The starting design is a helical minibinder of 81 residues that rests its third and fourth helices against the Conodipine-M alpha chain of Littorina saxatilis. Every structure here is computed, and every verdict on binding is inferred from those structures, with nothing measured.

Target sequence: MRLLLLACSLCLIVWRVNGYCDQRFTNGCSNYGMLRRFEGIFTPSCDSHDVCYDCGAKFRYTRRGCDRTFHNNLLRACRSNFASDPRIRKKCEKHANLYKAAVRAFGWLFFKKARKTKSFCTQRWVPGCL

Starting binder: MSREEIEKLDERFKKNPLAIYDYMPEVYAYLKSKADEDEKLFIEFLYEEYLKVKKSKNLKYKLRFAKAAEFFVKAFVEVHN

Folding the sequences together gives this model.
């Protein structure tokens, strides 16, 4: 009984924090070779973007859609983590804009078309990580 | 490279998108001078890609990279100004 309740609570917490990305298949923000100042708060967004590039075409995501979601997630991370400090929040948002610019400019080098998606993309957790 | 020269890059690009390959080393030096340590990692990646693309015979690839590089440089200048 108690172990089952704990497992259910952990699942709910993961769902409320922007879905679940199995980190065995992500590389945080390192895949872009850039911009680590806010990496700690940006890592969940980078993980989702990595999976969106590897798998998103299987779920009818475009590269533009992946990049829009990425940017929105980064801005949300800035606003939630620095709600009480406008100066660092604005700096965080400037870096989020630069991350967006980088993937909009060069993401075509890394985005997998539908026939090239990774084998892990069929795993059950993947849609919730997008 | 000065701010005035950066602003003039847009005019040069409009005339000839491939012109960026002639001034990319100067652009790279400017980006490094303004970048923090994390931004420098991407700027090194960008320069390594430039070196490969400069040697390429694929005109579509060269034009796509030129457009992407110009777009990123403009975004970088906006973020740092």
């Amino acid at each position: 009984m108690r172990l089952l309740l704990l497992a259910c609570s952990l699942c709910l917490i993961v769902w409320r924090v922007n879905g679940y990305c199995d980190q065995r298949f992500t590389n945080g923000c390192s895949n872009y070779g850039m911009l680590r100042r806010f990496e700690g708060i940006f890592t969940p967004s980078c993980d989702s973007h990595d999976v969106c590039y590897d798998c998103g075409a299987k779920f009818r995501y475009t590269r533009r859609g992946c990049d829009r979601t990425f940017h929105n997630n980064l801005l949300r991370a800035c606003r939630s983590n620095f709600a009480s400090d406008p100066r660092i929040r604005k700096k965080c948002e400037k870096h989020a804009n630069l991350y967006k610019a980088a993937v909009r400019a060069f993401g075509w080098l890394f985005f997998k078309k539908a026939r090239k998606t990774k084998s892990f993309c069929t795993q059950r957790w993947v849609p919730g990580c997008l | 490279m000065s701010r005035e020269e950066i602003e003039k890059l847009d005019e040069r690009f409009k005339k000839n998108p491939l012109a960026i390959y002639d001034y990319m080393p100067e652009v790279y030096a400017y980006l490094k001078s303004k970048a923090d340590e994390d931004e420098k990692l991407f700027i090194e990646f960008l320069y390594e890609e430039y070196l490969k693309v400069k040697k390429s015979k694929n005109l579509k690839y060269k034009l796509r990279f030129a457009k992407a590089a110009e777009f990123f440089v403009k975004a970088f200048v906006e973020v740092h100004n």

The interface is largely hydrophobic. From helix 3, the binder's F42 sits against target M34, A102 and F106, while D38 hydrogen bonds to the backbone of a target loop. From helix 4, A68, F71 and F72 cover a target helix between L98 and F106. Each candidate below makes one or more swaps in the current lead, which at first is this design.

How would you rate L31->W + K34->L + K52->R for affinity? Negative, most likely. None of these binder positions, on helices 2 and 3, has a steady contact with the target, yet the candidate cannot be docked with confidence. The contacts do not explain the loss, and the starting design remains the lead.

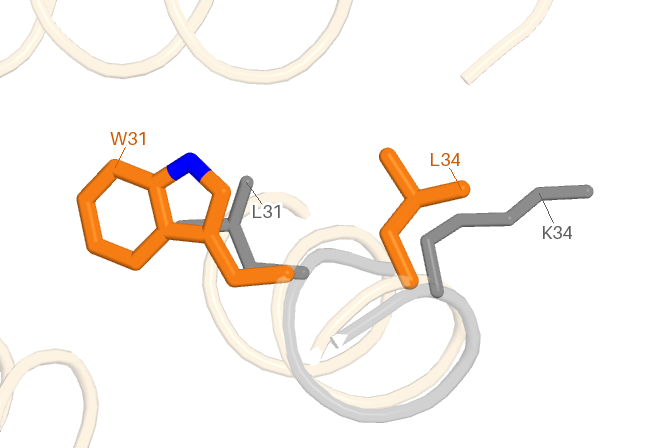
L31->W and K34->L have no target residue near enough to draw; close-ups show old side chains in gray, new ones in orange and target residues in blue. Only one of the repeated predictions is pictured each time, with dashes for its possible hydrogen bonds; the description keeps to bonds found in a majority of the models.

Could A68->L cost the binder some of its grip on the target? Yes, the predicted grip loosens. The small A68 on helix 4 nestles against target A105 and F106, and with leucine no reliable placement emerges. The extra bulk may be awkward among these particular neighbors, so the swap is set aside.

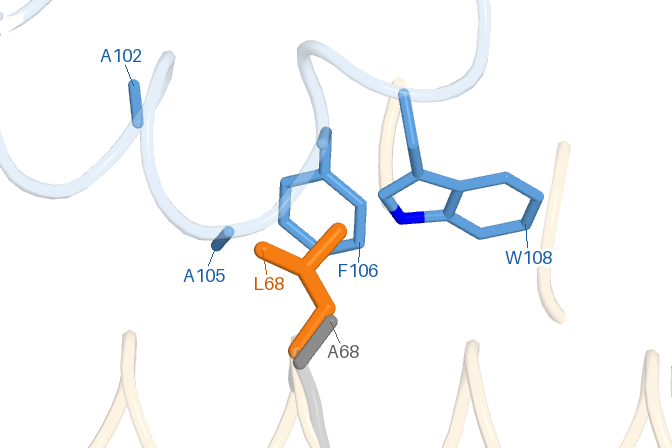
A68->L beside target A102, A105, F106 and W108.

Does the D36->E + F65->M + A69->P candidate bind less well than the current lead? Yes, less well in the prediction, and its position is uncertain. In the lead, loop residue D36 grazes target H95, while F65 leans on target F106 and A69 just reaches it. Proline lacks the backbone hydrogen a helix needs, making it a suspect in helix 4, though it is not tested alone.

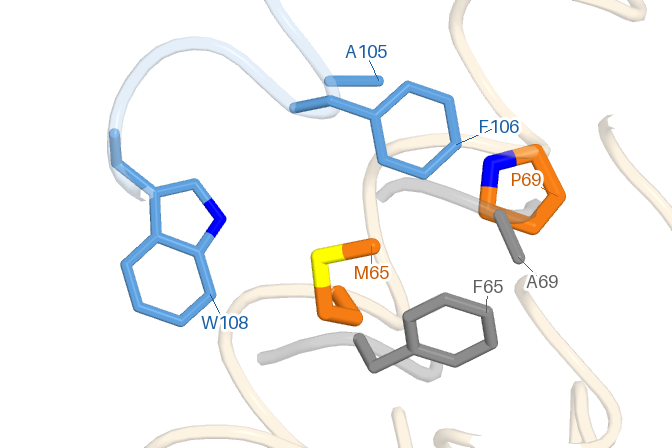
F65->M and A69->P with target A105, F106 and W108.

Would you rate E39->R + Y61->F + A68->D as positive, negative or null for affinity? Negative, by the prediction, with no dependable bound structure. E39 lies against target L35 and L98, and Y61 against target W108. The swaps reverse a charge, remove a hydroxyl and put a carboxylate beside target A105 and F106. Burying that carboxylate could be costly, but any of the three may contribute.

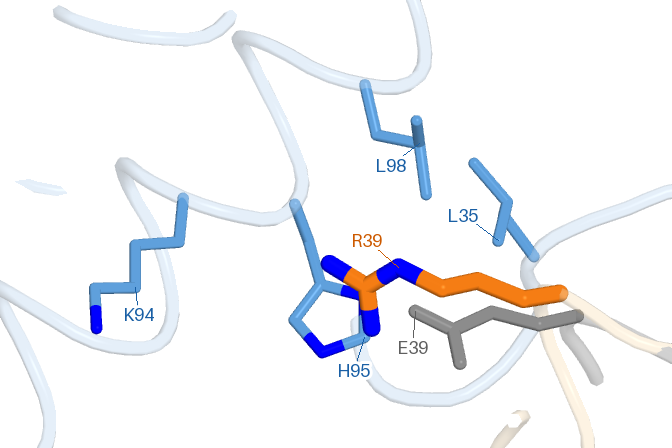
E39->R near target L35, K94, H95 and L98.

Might D38->E + E39->K + L41->A weaken the binder's hold? Yes, the modelled hold loosens, and the docking becomes doubtful. All three sit on helix 3, facing the target loop. Lengthening D38 may disturb its hydrogen bonds to the backbone of target R36 and R37. Meanwhile E39 changes sign, and alanine shortens a side chain that only brushes target M34.

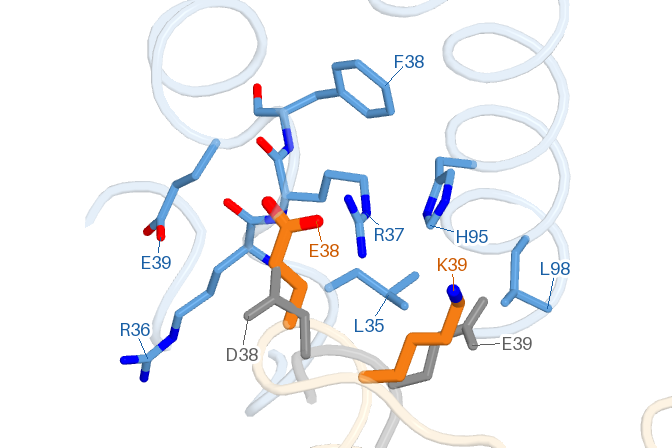
D38->E and E39->K among target L35, R36, R37, F38, E39, H95 and L98.

Does K34->L on its own bind less well than the current lead? No, it is predicted to bind about as well. Neither lysine nor leucine at this helix 2 position keeps a contact with the target, although D38 now also rests on target R37. This swap alone therefore does not account for the first candidate's loss. It is not carried forward.

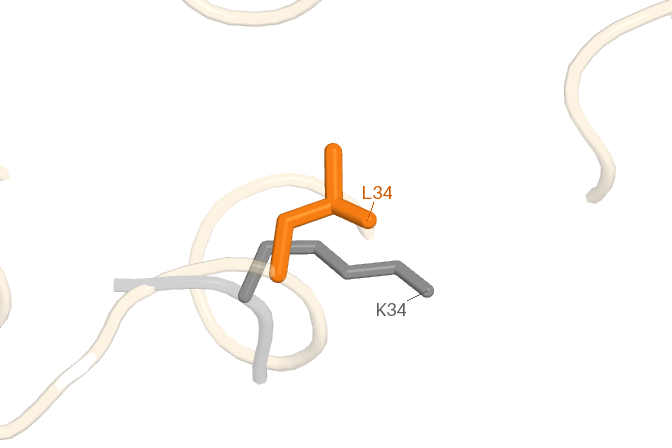
K34->L, with no target residue close enough to show.

What rating does A68->M earn for affinity? Negative, most likely. Methionine is more flexible than leucine, but it too leaves the binder without a convincing placement when it replaces the alanine against target A105 and F106. With the rest of the starting interface unchanged, there seems to be little room here.

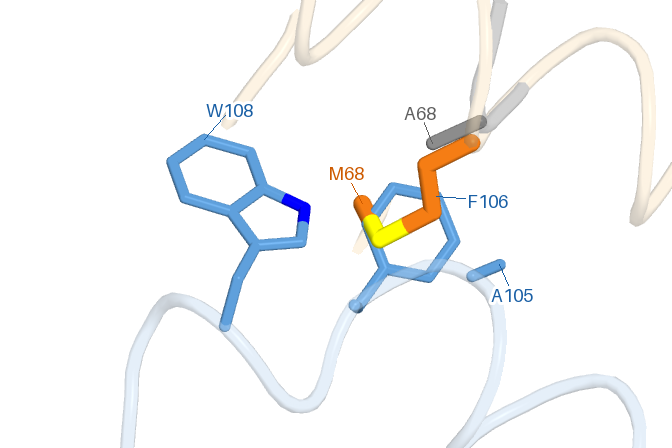
A68->M next to target A105, F106 and W108.

Could D38->S + L41->I + F72->M cost the binder some grip? Yes, the computed grip slackens, and no trustworthy complex results. F72 spreads its ring over target L98, A101 and F106, a surface that a slender methionine may cover less fully. Serine also removes the charge from D38's site at the loop, and isoleucine alters the branching near target M34. Their effects cannot be separated.

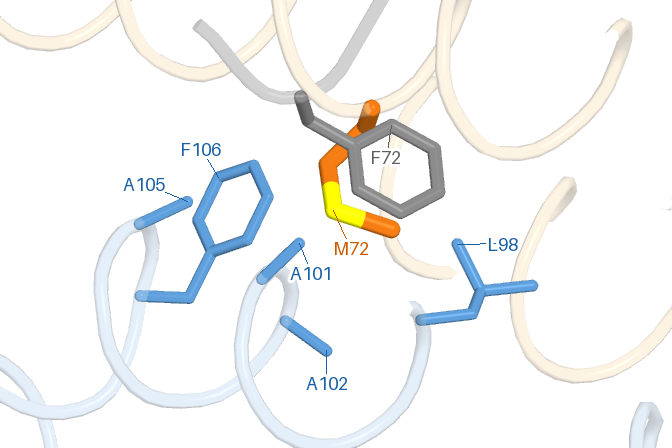
F72->M facing target L98, A101, A102, A105 and F106.

Is the L41->Y + L46->F + R64->F candidate a weaker binder than the current lead? Yes, far weaker in the prediction. R64 rests on target W108 but lies close to target R63, so removing its charge could ease a repulsion. Even so, the candidate finds no settled position. Three new rings, including those near target M34 and F106, may be more than the interface can fit.

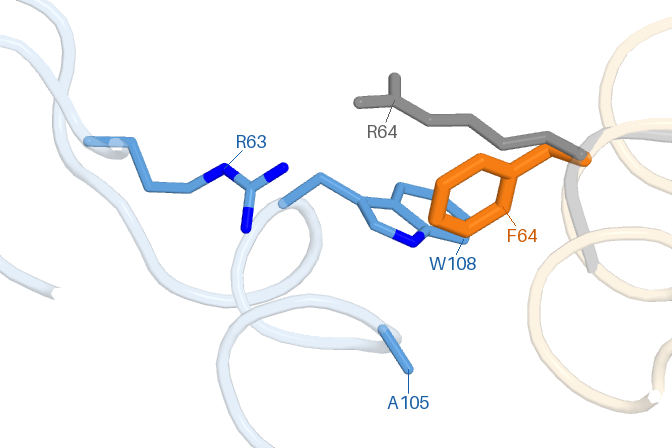
R64->F near target R63, A105 and W108.

How do you rate E39->M + F45->L + R64->G for affinity? Probably negative, with the bound arrangement left unclear. Methionine should suit E39's neighbors, target L35 and L98. However, leucine replaces the ring lying on target F110, and glycine both removes the side chain on target W108 and tends to destabilize helices. The individual costs are unknown.

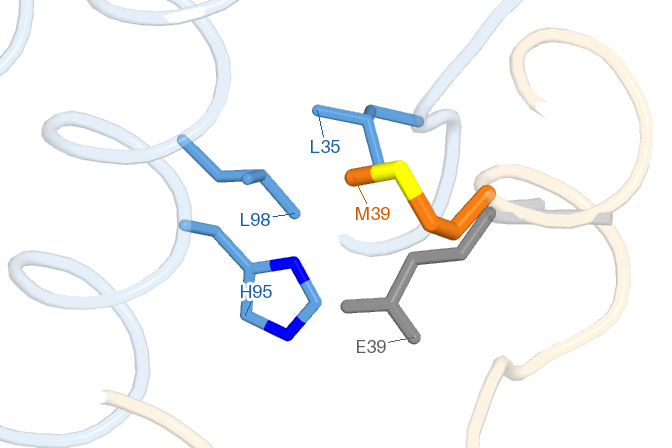
E39->M with target L35, H95 and L98.

Could F42->Y loosen the binder's grip? Yes, the predicted grip weakens, and the model no longer places the binder reliably. F42 reaches from helix 3 to target M34, A102 and F106. Tyrosine adds only a hydroxyl, which suggests that this hydrophobic site lacks either the space or a hydrogen bonding partner for it.

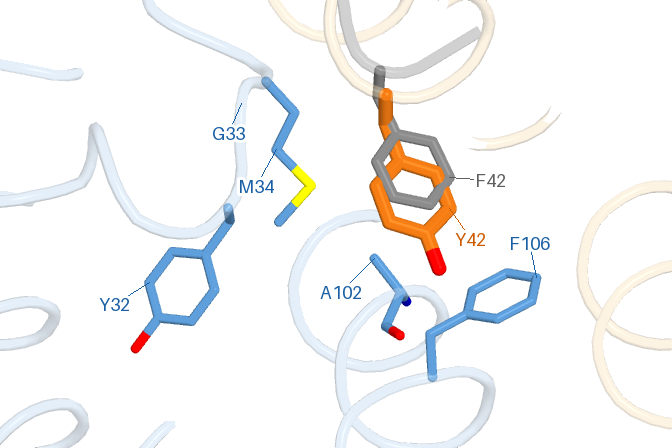
F42->Y amid target Y32, G33, M34, A102 and F106.

Does D38->T + F45->Y + A75->N bind less well than the current lead? Yes, it is expected to, and its docking is unresolved. The swaps alter D38's hydrogen bonding site, add a hydroxyl near target F110, and put a polar amide where A75 skims target L98 and A101. That amide may suit its greasy neighbors poorly, though nothing isolates it. The starting design still leads.

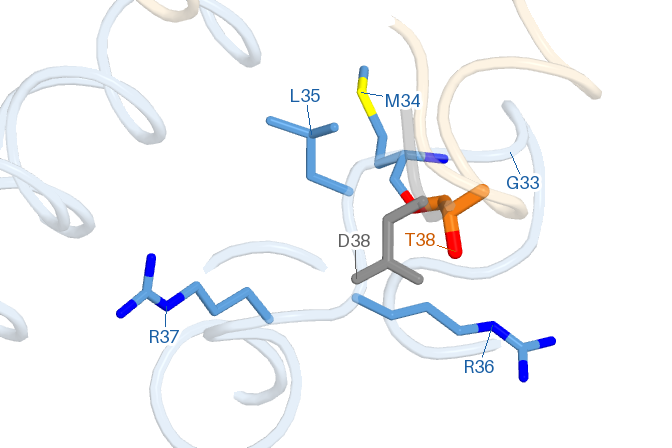
D38->T along target G33, M34, L35, R36 and R37.

Is F45->K + A68->L + F71->Y positive, negative or null for affinity? Positive, most likely, and this candidate becomes the current lead. The binder shifts on the target. L68 lies against target R104 and W108, in place of alanine's A105 and F106. Y71 meets target K100 and A101, where phenylalanine met A101 and R104. K45 keeps the contact with target F110 and adds F106, presumably through its hydrocarbon stem.

Elsewhere, D38 gains a salt bridge to target R36, A75 settles on target L98, and V79 reaches target H95. E39 leaves target L98, and L46 and F65 ease off target F106. Since A68->L alone is predicted to hurt, its fit seems to depend on the accompanying swaps and the shift.

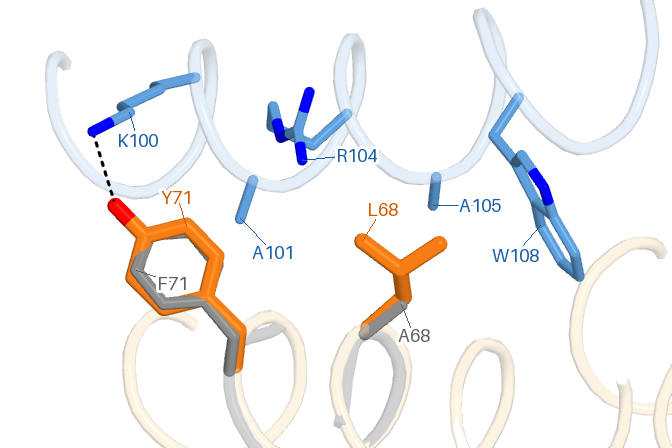
A68->L and F71->Y with target K100, A101, R104, A105 and W108.

Could L46->R cost the new lead some of its grip? Yes, the modelled grip loosens sharply, and no credible placement remains. L46 on helix 3 only grazes target L109, so lost contact hardly explains so large a drop. A long, charged side chain may be unwelcome beside that hydrophobic surface, or may disturb the binder's own packing. Leucine stays.

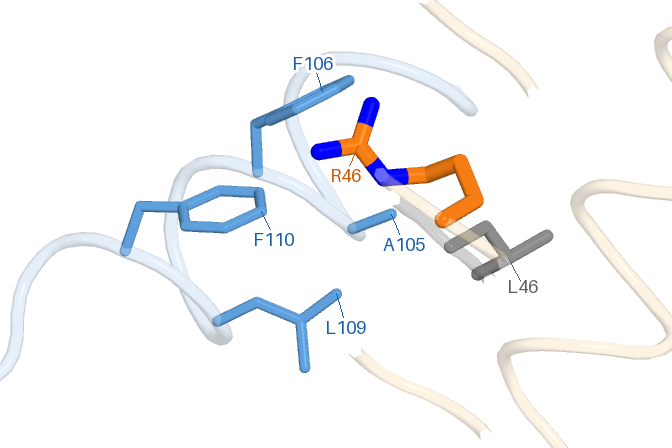
L46->R near target A105, F106, L109 and F110.

Does F65->K bind less well than the current lead? No, it is predicted to bind better, and it takes the lead. On helix 4, F65 rests on target W108, whereas lysine only brushes A105 and W108. Other contacts also fade: F42 with target A102, K45 with target F110, and E49 with target L109. The contacts do not explain the gain, though the ring is evidently dispensable in this arrangement.

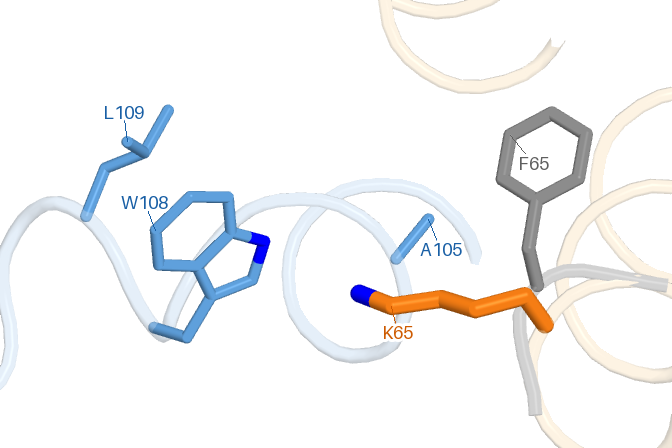
F65->K beside target A105, W108 and L109.

Where would you put Y71->D for affinity: positive, negative or null? Positive, according to the prediction, so the swap is kept. By now Y71 leans on target A101, which the shorter aspartate scarcely reaches, and K45 picks up target L109. A negative charge might suit the nearby target K100, but no salt bridge appears, so the reason is uncertain.

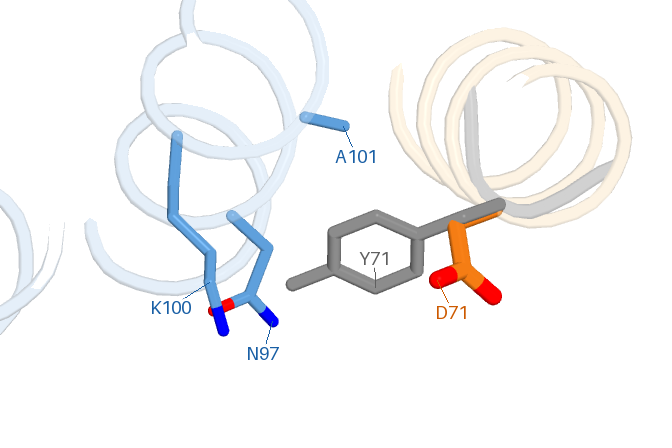
Y71->D near target N97, K100 and A101.

Could E7->L + D38->K + K45->I weaken the binder's hold? No, the computed hold tightens, and all three are kept. D38 gives up its contact with target G33 and its salt bridge to R36. The longer K38 instead hydrogen bonds to the backbone of target S30 and lies along M34, while D36 gains a hydrogen bond to the backbone of target L35. I45 offers a hydrophobic side chain to target F106 but loses L109. Position 7, on helix 1, has no steady target contact either way. No single swap can claim the credit.

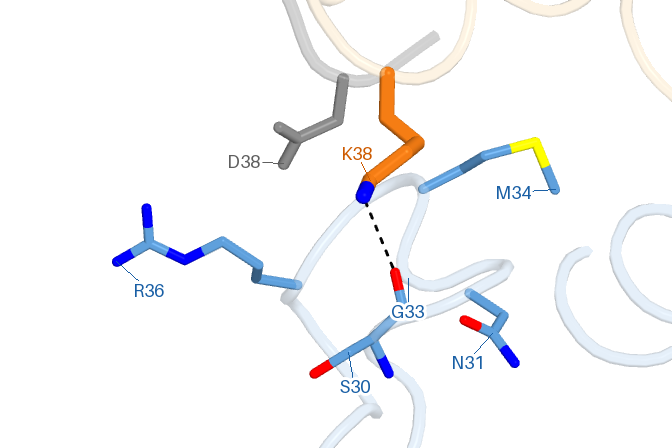
D38->K with target S30, N31, G33, M34 and R36.

That candidate is the best overall, with a confidently modelled interface and far better predicted binding than the start. It carries E7->L + D38->K + F45->I + F65->K + A68->L + F71->D.

Final binder: MSREEILKLDERFKKNPLAIYDYMPEVYAYLKSKADEKEKLFIEILYEEYLKVKKSKNLKYKLRKAKLAEDFVKAFVEVHN

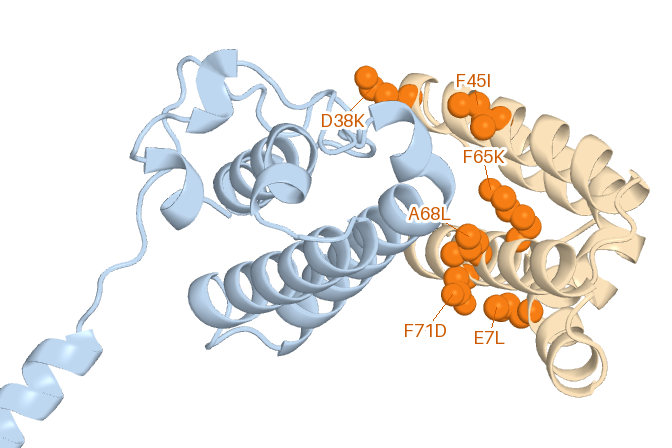
The whole final complex, with the target pale blue, the binder pale orange and side chains that differ from the start as orange spheres.

For this target, the predictions favor a hydrophobic center. The binder's F42 meets target Y32, M34 and F106, with I45 and L46 also on F106. F72 covers target L98, A101, A102 and F106, and A75 and V79 add nonpolar cover at L98. Leucine at 68 fits against target R104 and A105, but its benefit is seen only alongside swaps at 45 and 71.

Around that center, the predictions favor polar side chains. D36 and K38 hydrogen bond to the backbone of the target loop, E39 lies along its M34 and L35, and E78 pairs with target K94. In the shifted arrangement, lysine at 65 and aspartate at 71 do better than aromatic rings. The predictions argue against a hydroxyl on F42, arginine at 46, and enlarging 68 alone in the starting interface. Proline or glycine in helix 4 also merits caution, though each appears only in combination with other swaps.